The target is an acyl-CoA thioesterase, or possibly one domain of it, from a bacterium of the Bacteroidota/Chlorobiota group. The site considered here comprises a β-strand and the helices and loops beside it, a surface that mixes hydrophobic side chains with acidic ones.

Target sequence: MGVAYHTHYLDYFEEARTEALRSVGLPYKSLEDGGIIMPVVEATLRYRASAYYDDLLEIETVFAELPRVRVPIDYTVRRTGEEAVLATGRVVLCFVDTERGRPVPAPEVVRAAFETAAEAA

Starting nanobody: QVQLQESGGGLVQAGGSLRLSCAASGTISRNYDFGWYRQAPGKERELVASINPKGVTDYADSVKGRFTISRDNAKNTVYLQMNSLKPEDTAVYYCAVRELAFGGYLRFSQYWGQGTQVTVSS

This is the structural model for those sequences.
């Protein structure tokens, strides 16, 4: 069976955002060591075309704005080397302080990292 | 439109060494990371090593001290020197490029190579 299932896309998105965060100096482990986790509060998918099990996929990960309270992330899935969109997705995360066990606004370290990355781009 | 080509895989005895190369071609911004990932049969793909444009590296715990990632920015090429190879290092190794682009928001694009097989026999 060569067709990718939609539940695999959510795993691909998690991988992509993990690497995007690392790229701006926010590896998930460093956030956790600082007492912050980023749980998913919403996820949606839209299929446009089939992907096959052996396809190499490119995931475009877009932070539409600097984080404030939530982090909405848009995803676009393409087959490597092709322009056609296979799927799009949107995942919204929040920040939770593990010591207090409740949601918090984006920590200053997060906002600073995104601002620095935007200037370097 | 980034194309990646891995080379240097093959069969090697335990304790041996291999050097993987990955050349990137096409349109690439100046701000990009290289990464090496691997996927063994029946296992999830995992990050092995990464290197940013300034040469800062990160390694999976399982390869620290044995593997060295490096890059040649003039050639858009990343290397993975693998020493003291073990049978558990057997996998398909993929190089990847993650490119940050600006357009009023942060945009990340990740490109993959086709993979190169590394097999470590006991």
């Amino acid at each position: 069976m060569g067709v990718a299932y939609h539940t695999h896309y959510l795993d691909y998105f998690e991988e992509a955002r993990t690497e995007a965060l690392r790229s701006v100096g926010l590896p998930y482990k460093s956030l956790e060591d600082g007492g912050i986790i980023m749980p998913v509060v919403e996820a949606t998918l839209r299929y446009r075309a089939s992907a096959y099990y052996d396809d190499l996929l490119e995931i475009e990960t877009v932070f539409a704005e600097l984080p404030r309270v939530r982090v909405p992330i848009d995803y676009t899935v393409r087959r490597t080397g092709e322009e056609a969109v296979l799927a799009t997705g949107r995942v919204v995360l929040c920040f939770v302080d593990t010591e207090r066990g409740r949601p918090v606004p984006a920590p200053e370290v997060v906002r600073a990292a995104f601002e620095t990355a935007a200037e370097a781009a | 439109q980034v194309q990646l080509q891995e080379s240097g895989g093959g069969l090697v005895q335990a304790g041996g060494s291999l050097r993987l190369s990955c050349a990137a071609s096409g349109t690439i911004s100046r701000n990009y990371d290289f990464g090496w990932y691997r996927q063994a049969p029946g296992k999830e793909r995992e990050l092995v090593a990464s290197i940013n444009p300034k040469g800062v590296t990160d390694y999976a715990d399982s390869v620290k001290g044995r593997f060295t990632i490096s890059r040649d920015n003039a050639k858009n090429t990343v290397y993975l020197q693998m020493n003291s190879l073990k049978p558990e290092d057997t996998a398909v190794y993929y190089c990847a490029v993650r490119e940050l682009a600006f357009g009023g928001y942060l945009r990340f694009s990740q490109y993959w190579g086709q993979g190169t097989q590394v097999t470590v026999s006991s």

All structures and binding outcomes here are computed predictions, not measurements. Residues are numbered sequentially along each chain, not by an antibody scheme. Every change falls in the nanobody's third hypervariable loop, CDR3.

Trial 1 changes arginine 98 to serine. The arginine has no assignable contacts, since the starting design cannot be placed reliably on the target. The result is likely a better binder and becomes the running best. Ser98 makes no lasting contact, so the gain may come from removing a long, charged side chain that fits poorly.

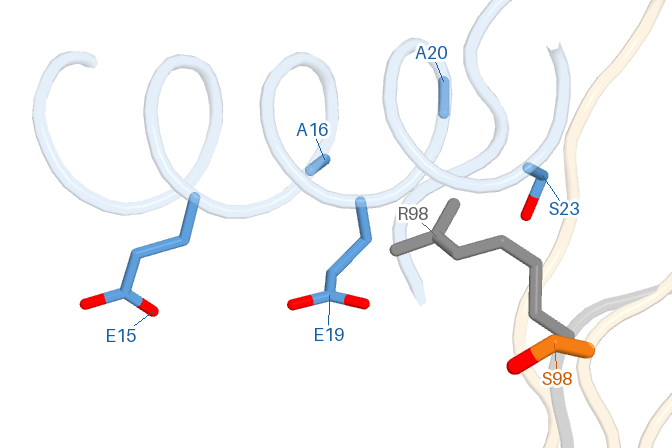
Arginine 98 to serine near target Glu15, Glu19 and Ser23, with the old side chain gray, the new one orange and target residues blue. The close-ups each come from a single predicted structure, whose polar contacts are dashed; only those that persist from model to model count as bonds in the text.

Trial 2 changes leucine 100, which rests against target Val24, to tyrosine. Versus the running best, it is predicted to bind far worse. No dependable binding arrangement remains, perhaps because the phenol ring is too large for this spot.

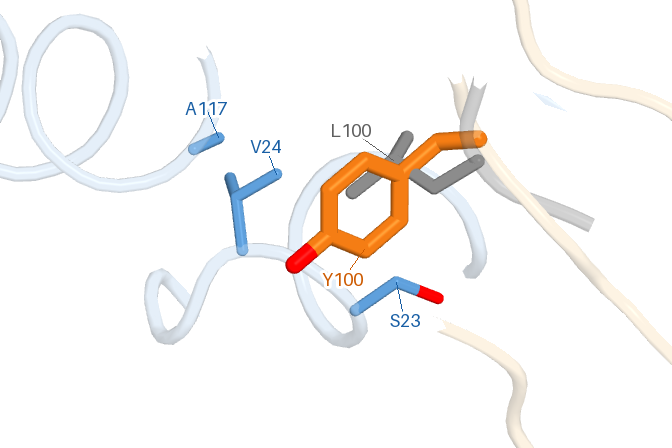
Leucine 100 to tyrosine, with target Ser23, Val24 and Ala117.

Trial 3 changes tyrosine 105 to glycine and arginine 107 to histidine. Tyr105 shares a backbone hydrogen bond with target Phe63 and lies against target Ala64, Glu65, Leu66, Phe114 and Ala118. Arg107 touches target Val62 and forms a salt bridge with target Glu60. With both changes, the predicted verdict is little difference, and neither is kept. Gly105 only grazes the target, while His107 keeps both partners, now using a hydrogen bond to the glutamate. A new contact between binder Phe102 and target Ala118 may offset some lost packing.

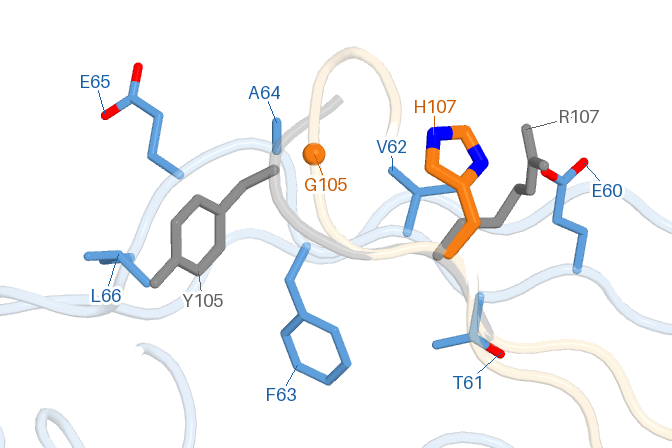
Tyrosine 105 to glycine and arginine 107 to histidine, along target Glu60 through Leu66.

Trial 4 changes alanine 101, in faint contact with target Ala121, to proline. This is likely a far poorer binder, with no settled position on the target. So small a contact explains little, but proline may restrict the loop's backbone unfavorably.

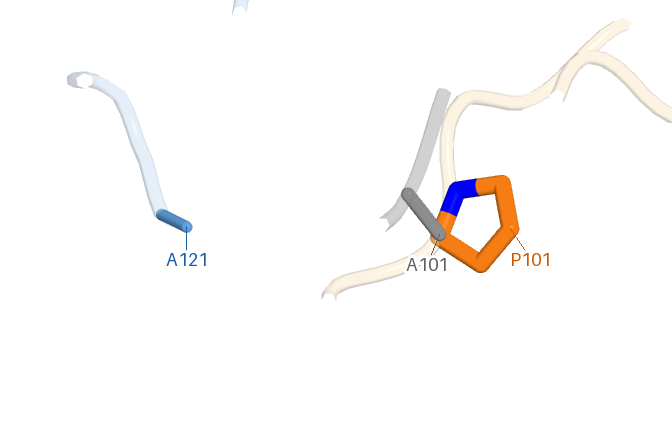
Alanine 101 to proline, beside target Ala121.

Trial 5 changes glycine 104, which brushes target Val62 and Phe63, to methionine. Against the running best, modelled binding is much worse. The complex becomes uncertain, suggesting that the loop needs glycine's flexibility or small size here.

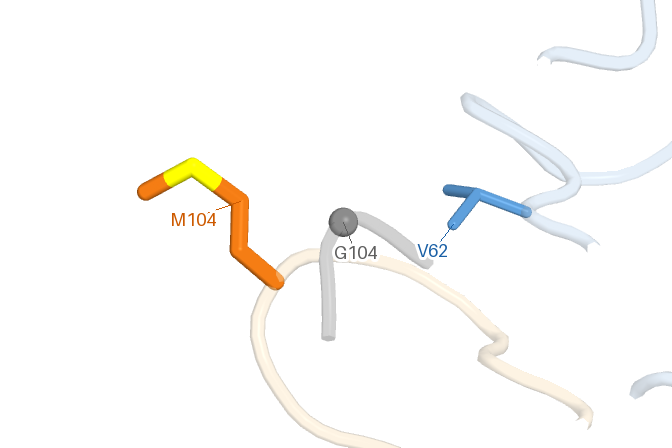
Glycine 104 to methionine, beside target Val62.

Trial 6 changes leucine 106 to arginine. The leucine nestles against target Phe63, Phe114 and Ala117, and its backbone bonds to that of target Phe63. If arginine is introduced, the expected verdict is severe impairment. The nanobody loses its defined placement, plausibly because burying a charge in this hydrophobic patch is costly.

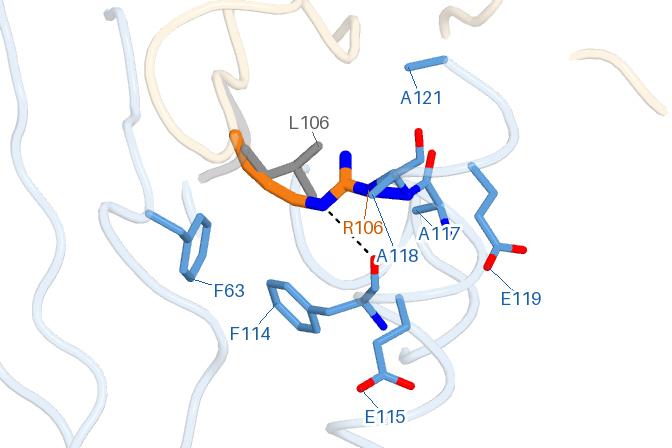
Leucine 106 to arginine, with target Phe63, Phe114, Ala117 and Ala118.

Trial 7 changes leucine 100 to isoleucine and glycine 104 to aspartate. The leucine meets target Val24, and the glycine skims target Val62 and Phe63. The pair likely makes a far poorer binder, and no reliable complex emerges. Altered branching, lost flexibility or added negative charge could each contribute.

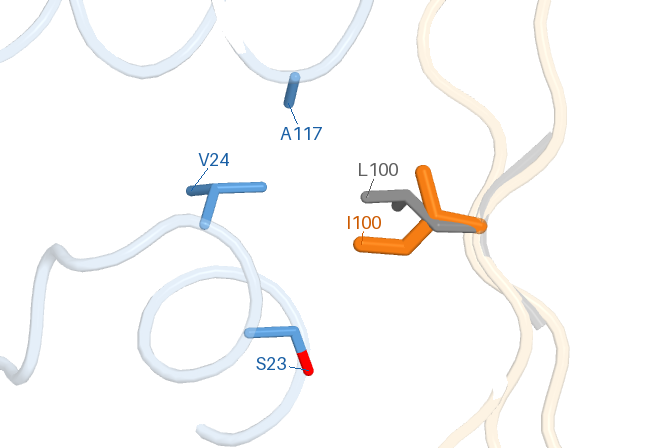
Leucine 100 to isoleucine, with target Ser23, Val24 and Ala117.

Trial 8 changes arginine 107 to aspartate and tyrosine 111 to proline. The arginine pairs with target Glu60, while the tyrosine lightly touches target Glu58. Versus the running best, the variant is computed to bind far worse. Its contacts cannot be assigned. Aspartate may repel the glutamate, and proline may distort the backbone beside the target strand.

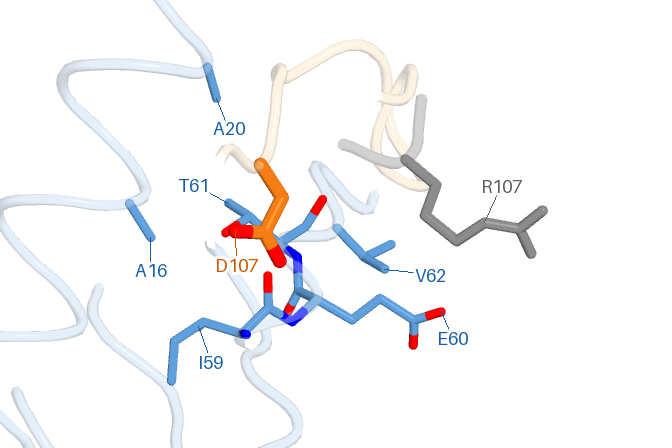
Arginine 107 to aspartate, overlaid on the earlier design's pose, with target Ile59 through Val62.

Trial 9 changes leucine 100 to isoleucine alone, at the contact with target Val24. The predicted verdict is impairment, again without a trustworthy placement. Branching nearer the backbone may suit this version of the loop poorly. The loss is milder than in trial 7, which suggests that Asp104 adds harm there.

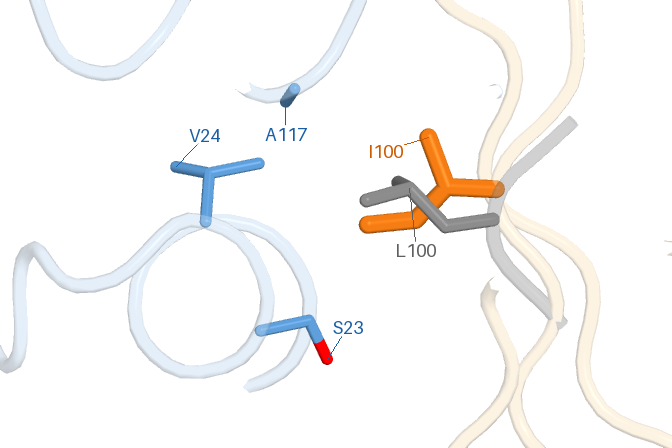
Leucine 100 to isoleucine, near target Ser23, Val24 and Ala117.

Trial 10 changes leucine 106 to phenylalanine and phenylalanine 108 to tyrosine. Leu106 occupies the patch around target Phe63 and Phe114. Phe108 lies against target Glu19, Ala20, Ser23 and Thr61, sharing a backbone hydrogen bond with the last. This is likely a much poorer binder, with no clear docking position. Both changes add bulk where space may be tight, but their effects cannot be separated.

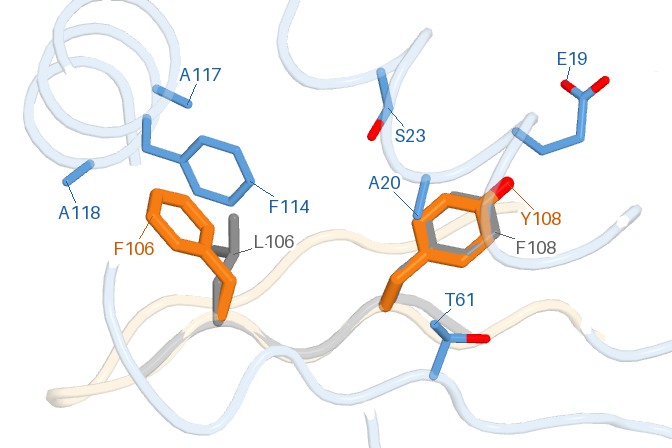
Leucine 106 to phenylalanine and phenylalanine 108 to tyrosine, with target Ala20, Thr61, Phe114 and Ala117.

Trial 11 changes phenylalanine 108 to leucine and tyrosine 111 to serine. The first ring spans the target's helix and strand, and the second just reaches target Glu58. Compared with the running best, predicted binding is far worse. The interface is no longer defined, possibly because leucine underfills the ring's space, though the serine may also matter.

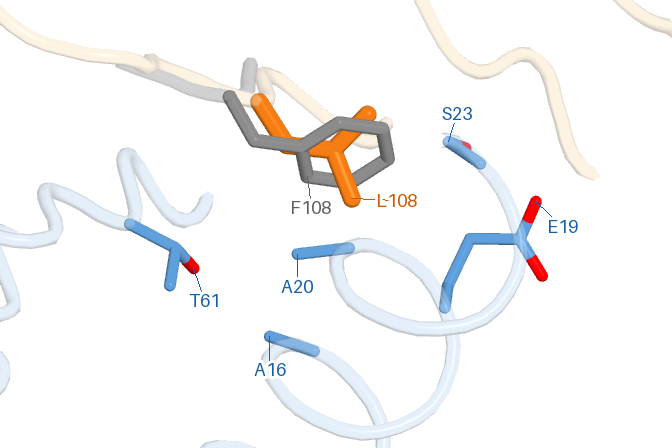
Phenylalanine 108 to leucine, with target Glu19, Ala20, Ser23 and Thr61.

Trial 12 changes phenylalanine 102, which grazes target Ala121, to arginine. The computed verdict is improvement, and Arg102 joins Ser98 in the running best. Arginine makes the same faint contact, so contacts do not explain the gain. A charged side chain may simply suit an exposed position near an acidic target.

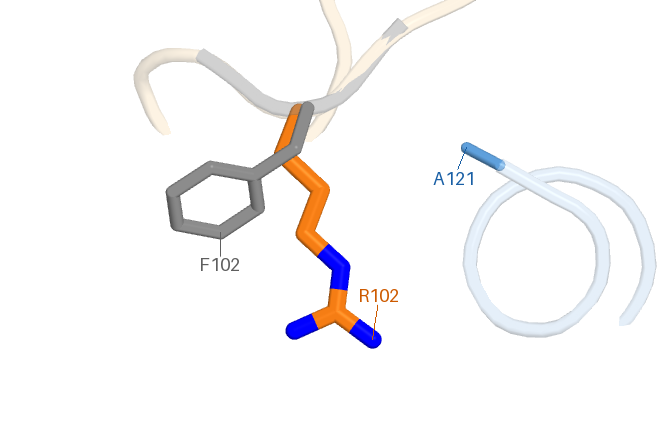
Phenylalanine 102 to arginine, beside target Ala121.

Trial 13 changes leucine 106, now against target Phe63, Ala117 and Ala118, to tryptophan. The result is likely a far poorer binder and cannot be docked with confidence. Taken with the arginine variant, this suggests that the patch selects for size as well as hydrophobicity.

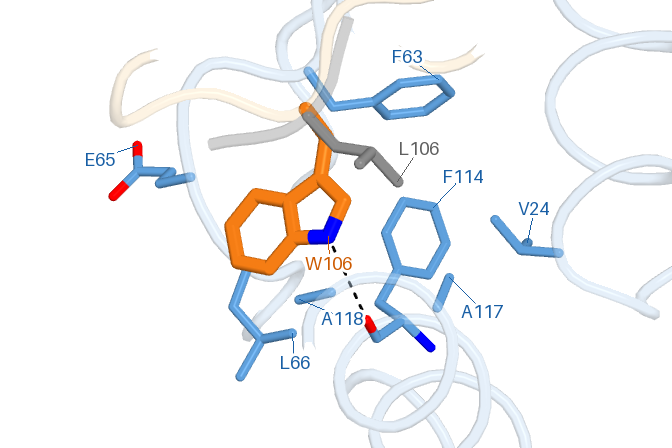
Leucine 106 to tryptophan, with target Phe63, Phe114, Ala117 and Ala118.

Trial 14 changes leucine 100 to isoleucine with Arg102 present, where the leucine touches target Ser23 and Val24. It is predicted to bind about as well as the running best and is not kept. Ile100 touches both more lightly, while binder Tyr105 and Trp112 gain hydrogen bonds and some packing shifts. The cost of this change apparently depends on the rest of the loop.

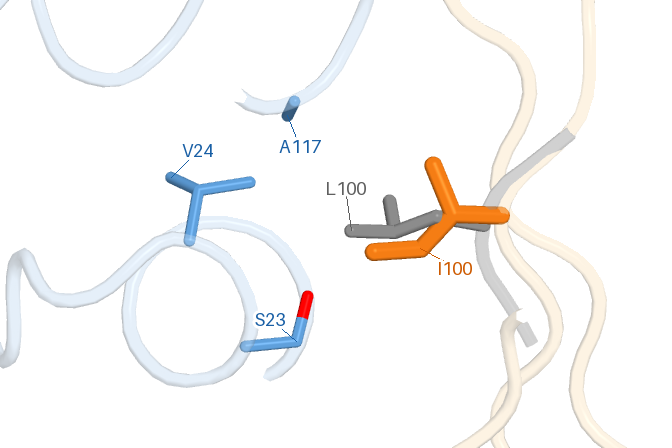
Leucine 100 to isoleucine, beside target Ser23, Val24 and Ala117.

Trial 15 changes arginine 102, only just in reach of target Ala121, to tyrosine. The expected verdict is a large impairment. Tyr102 settles against target Ala118, but binder Tyr105 loses its backbone bond to target Phe63 and its packing with target Glu65 and Leu66. The new contact may pull the loop out of position.

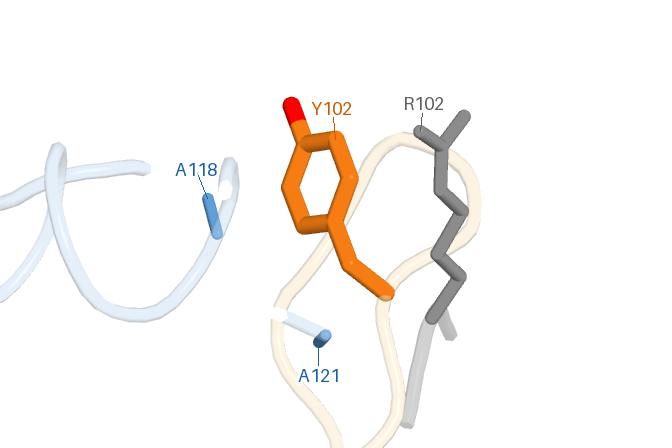
Arginine 102 to tyrosine, with target Ala118 and Ala121.

Trial 16 changes serine 98 to leucine and serine 109 to arginine. Ser98 has no steady partner, and Ser109 skims target Ile59 and Glu60. This is likely a far better binder, and both changes enter the running best. Leu98 lies against target Glu19, and Arg109 forms a salt bridge with target Glu60. Neighboring contacts rearrange, with binder Leu106 gaining target Phe114 and binder Phe108 losing some packing. Added packing and charge pairing may both help, but neither change is tested alone.

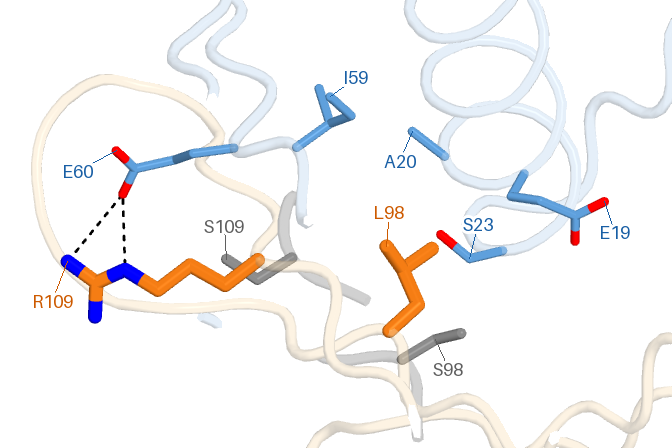
Serine 98 to leucine and serine 109 to arginine, with target Glu19, Ser23, Ile59 and Glu60.

Trial 17 changes glutamine 110 to leucine. The glutamine rests on target Ile59 and bonds to its backbone through both main chain and side chain. Versus the running best, modelled binding is about equal, so glutamine stays. Leu110 keeps the main-chain bond and meets target Ala16, perhaps trading a polar contact for a comparable hydrophobic one.

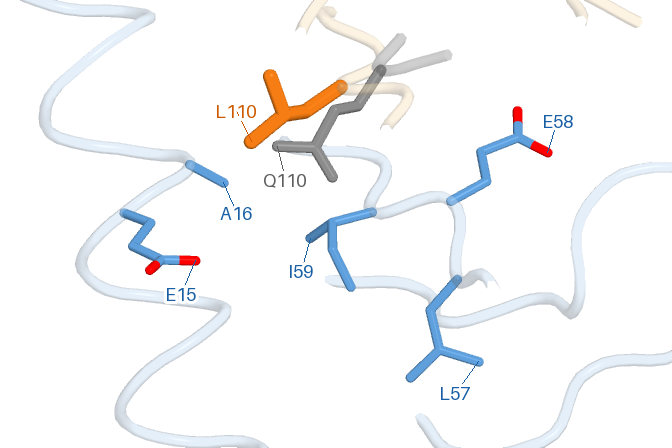
Glutamine 110 to leucine, with target Ala16, Glu58 and Ile59.

The best design overall comes from trial 16. It differs from the start by Leu98, Arg102 and Arg109, has a confidently modelled interface and is predicted to bind far better.

Final nanobody: QVQLQESGGGLVQAGGSLRLSCAASGTISRNYDFGWYRQAPGKERELVASINPKGVTDYADSVKGRFTISRDNAKNTVYLQMNSLKPEDTAVYYCAVLELARGGYLRFRQYWGQGTQVTVSS

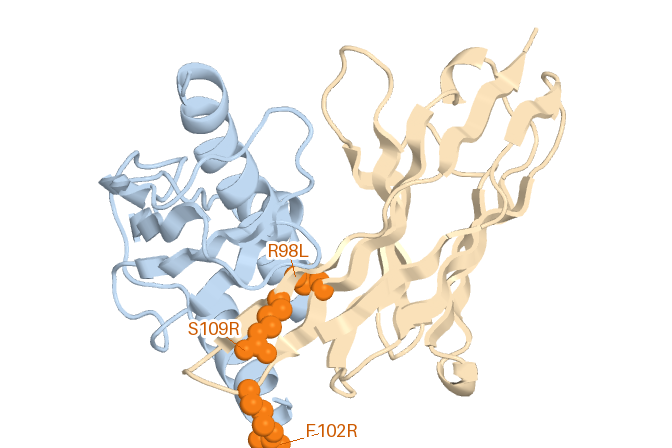
The final complex, with the target pale blue, the binder pale orange and side chains that differ from the start as orange spheres.

The predictions favor a CDR3 that runs alongside the target strand, with the backbones of binder Leu106, Phe108 and Gln110 bonded to target Phe63, Thr61 and Ile59, respectively. Leucine at 106 and phenylalanine at 108 fit the hydrophobic surface between strand and helices, while arginines at 107 and 109 pair with target Glu60. Binder Leu98, favored together with Arg109, covers target Glu19. The framework, untested here, adds salt bridges from Arg45 to target Glu15 and from Asp58 to target Arg22.

Elsewhere in the binder, the predictions favor leucine at 100, alanine at 101, arginine over an aromatic ring at 102, and glycine at 104. Position 110 tolerates leucine, and 105 and 107 tolerate glycine and histidine together. The choices to avoid are arginine or tryptophan at 106, tyrosine at 100 or 102, proline at 101 and a sizeable side chain at 104. An acid at 107 and replacements at 108 or 111 also look unfavorable, although that evidence comes only from paired changes.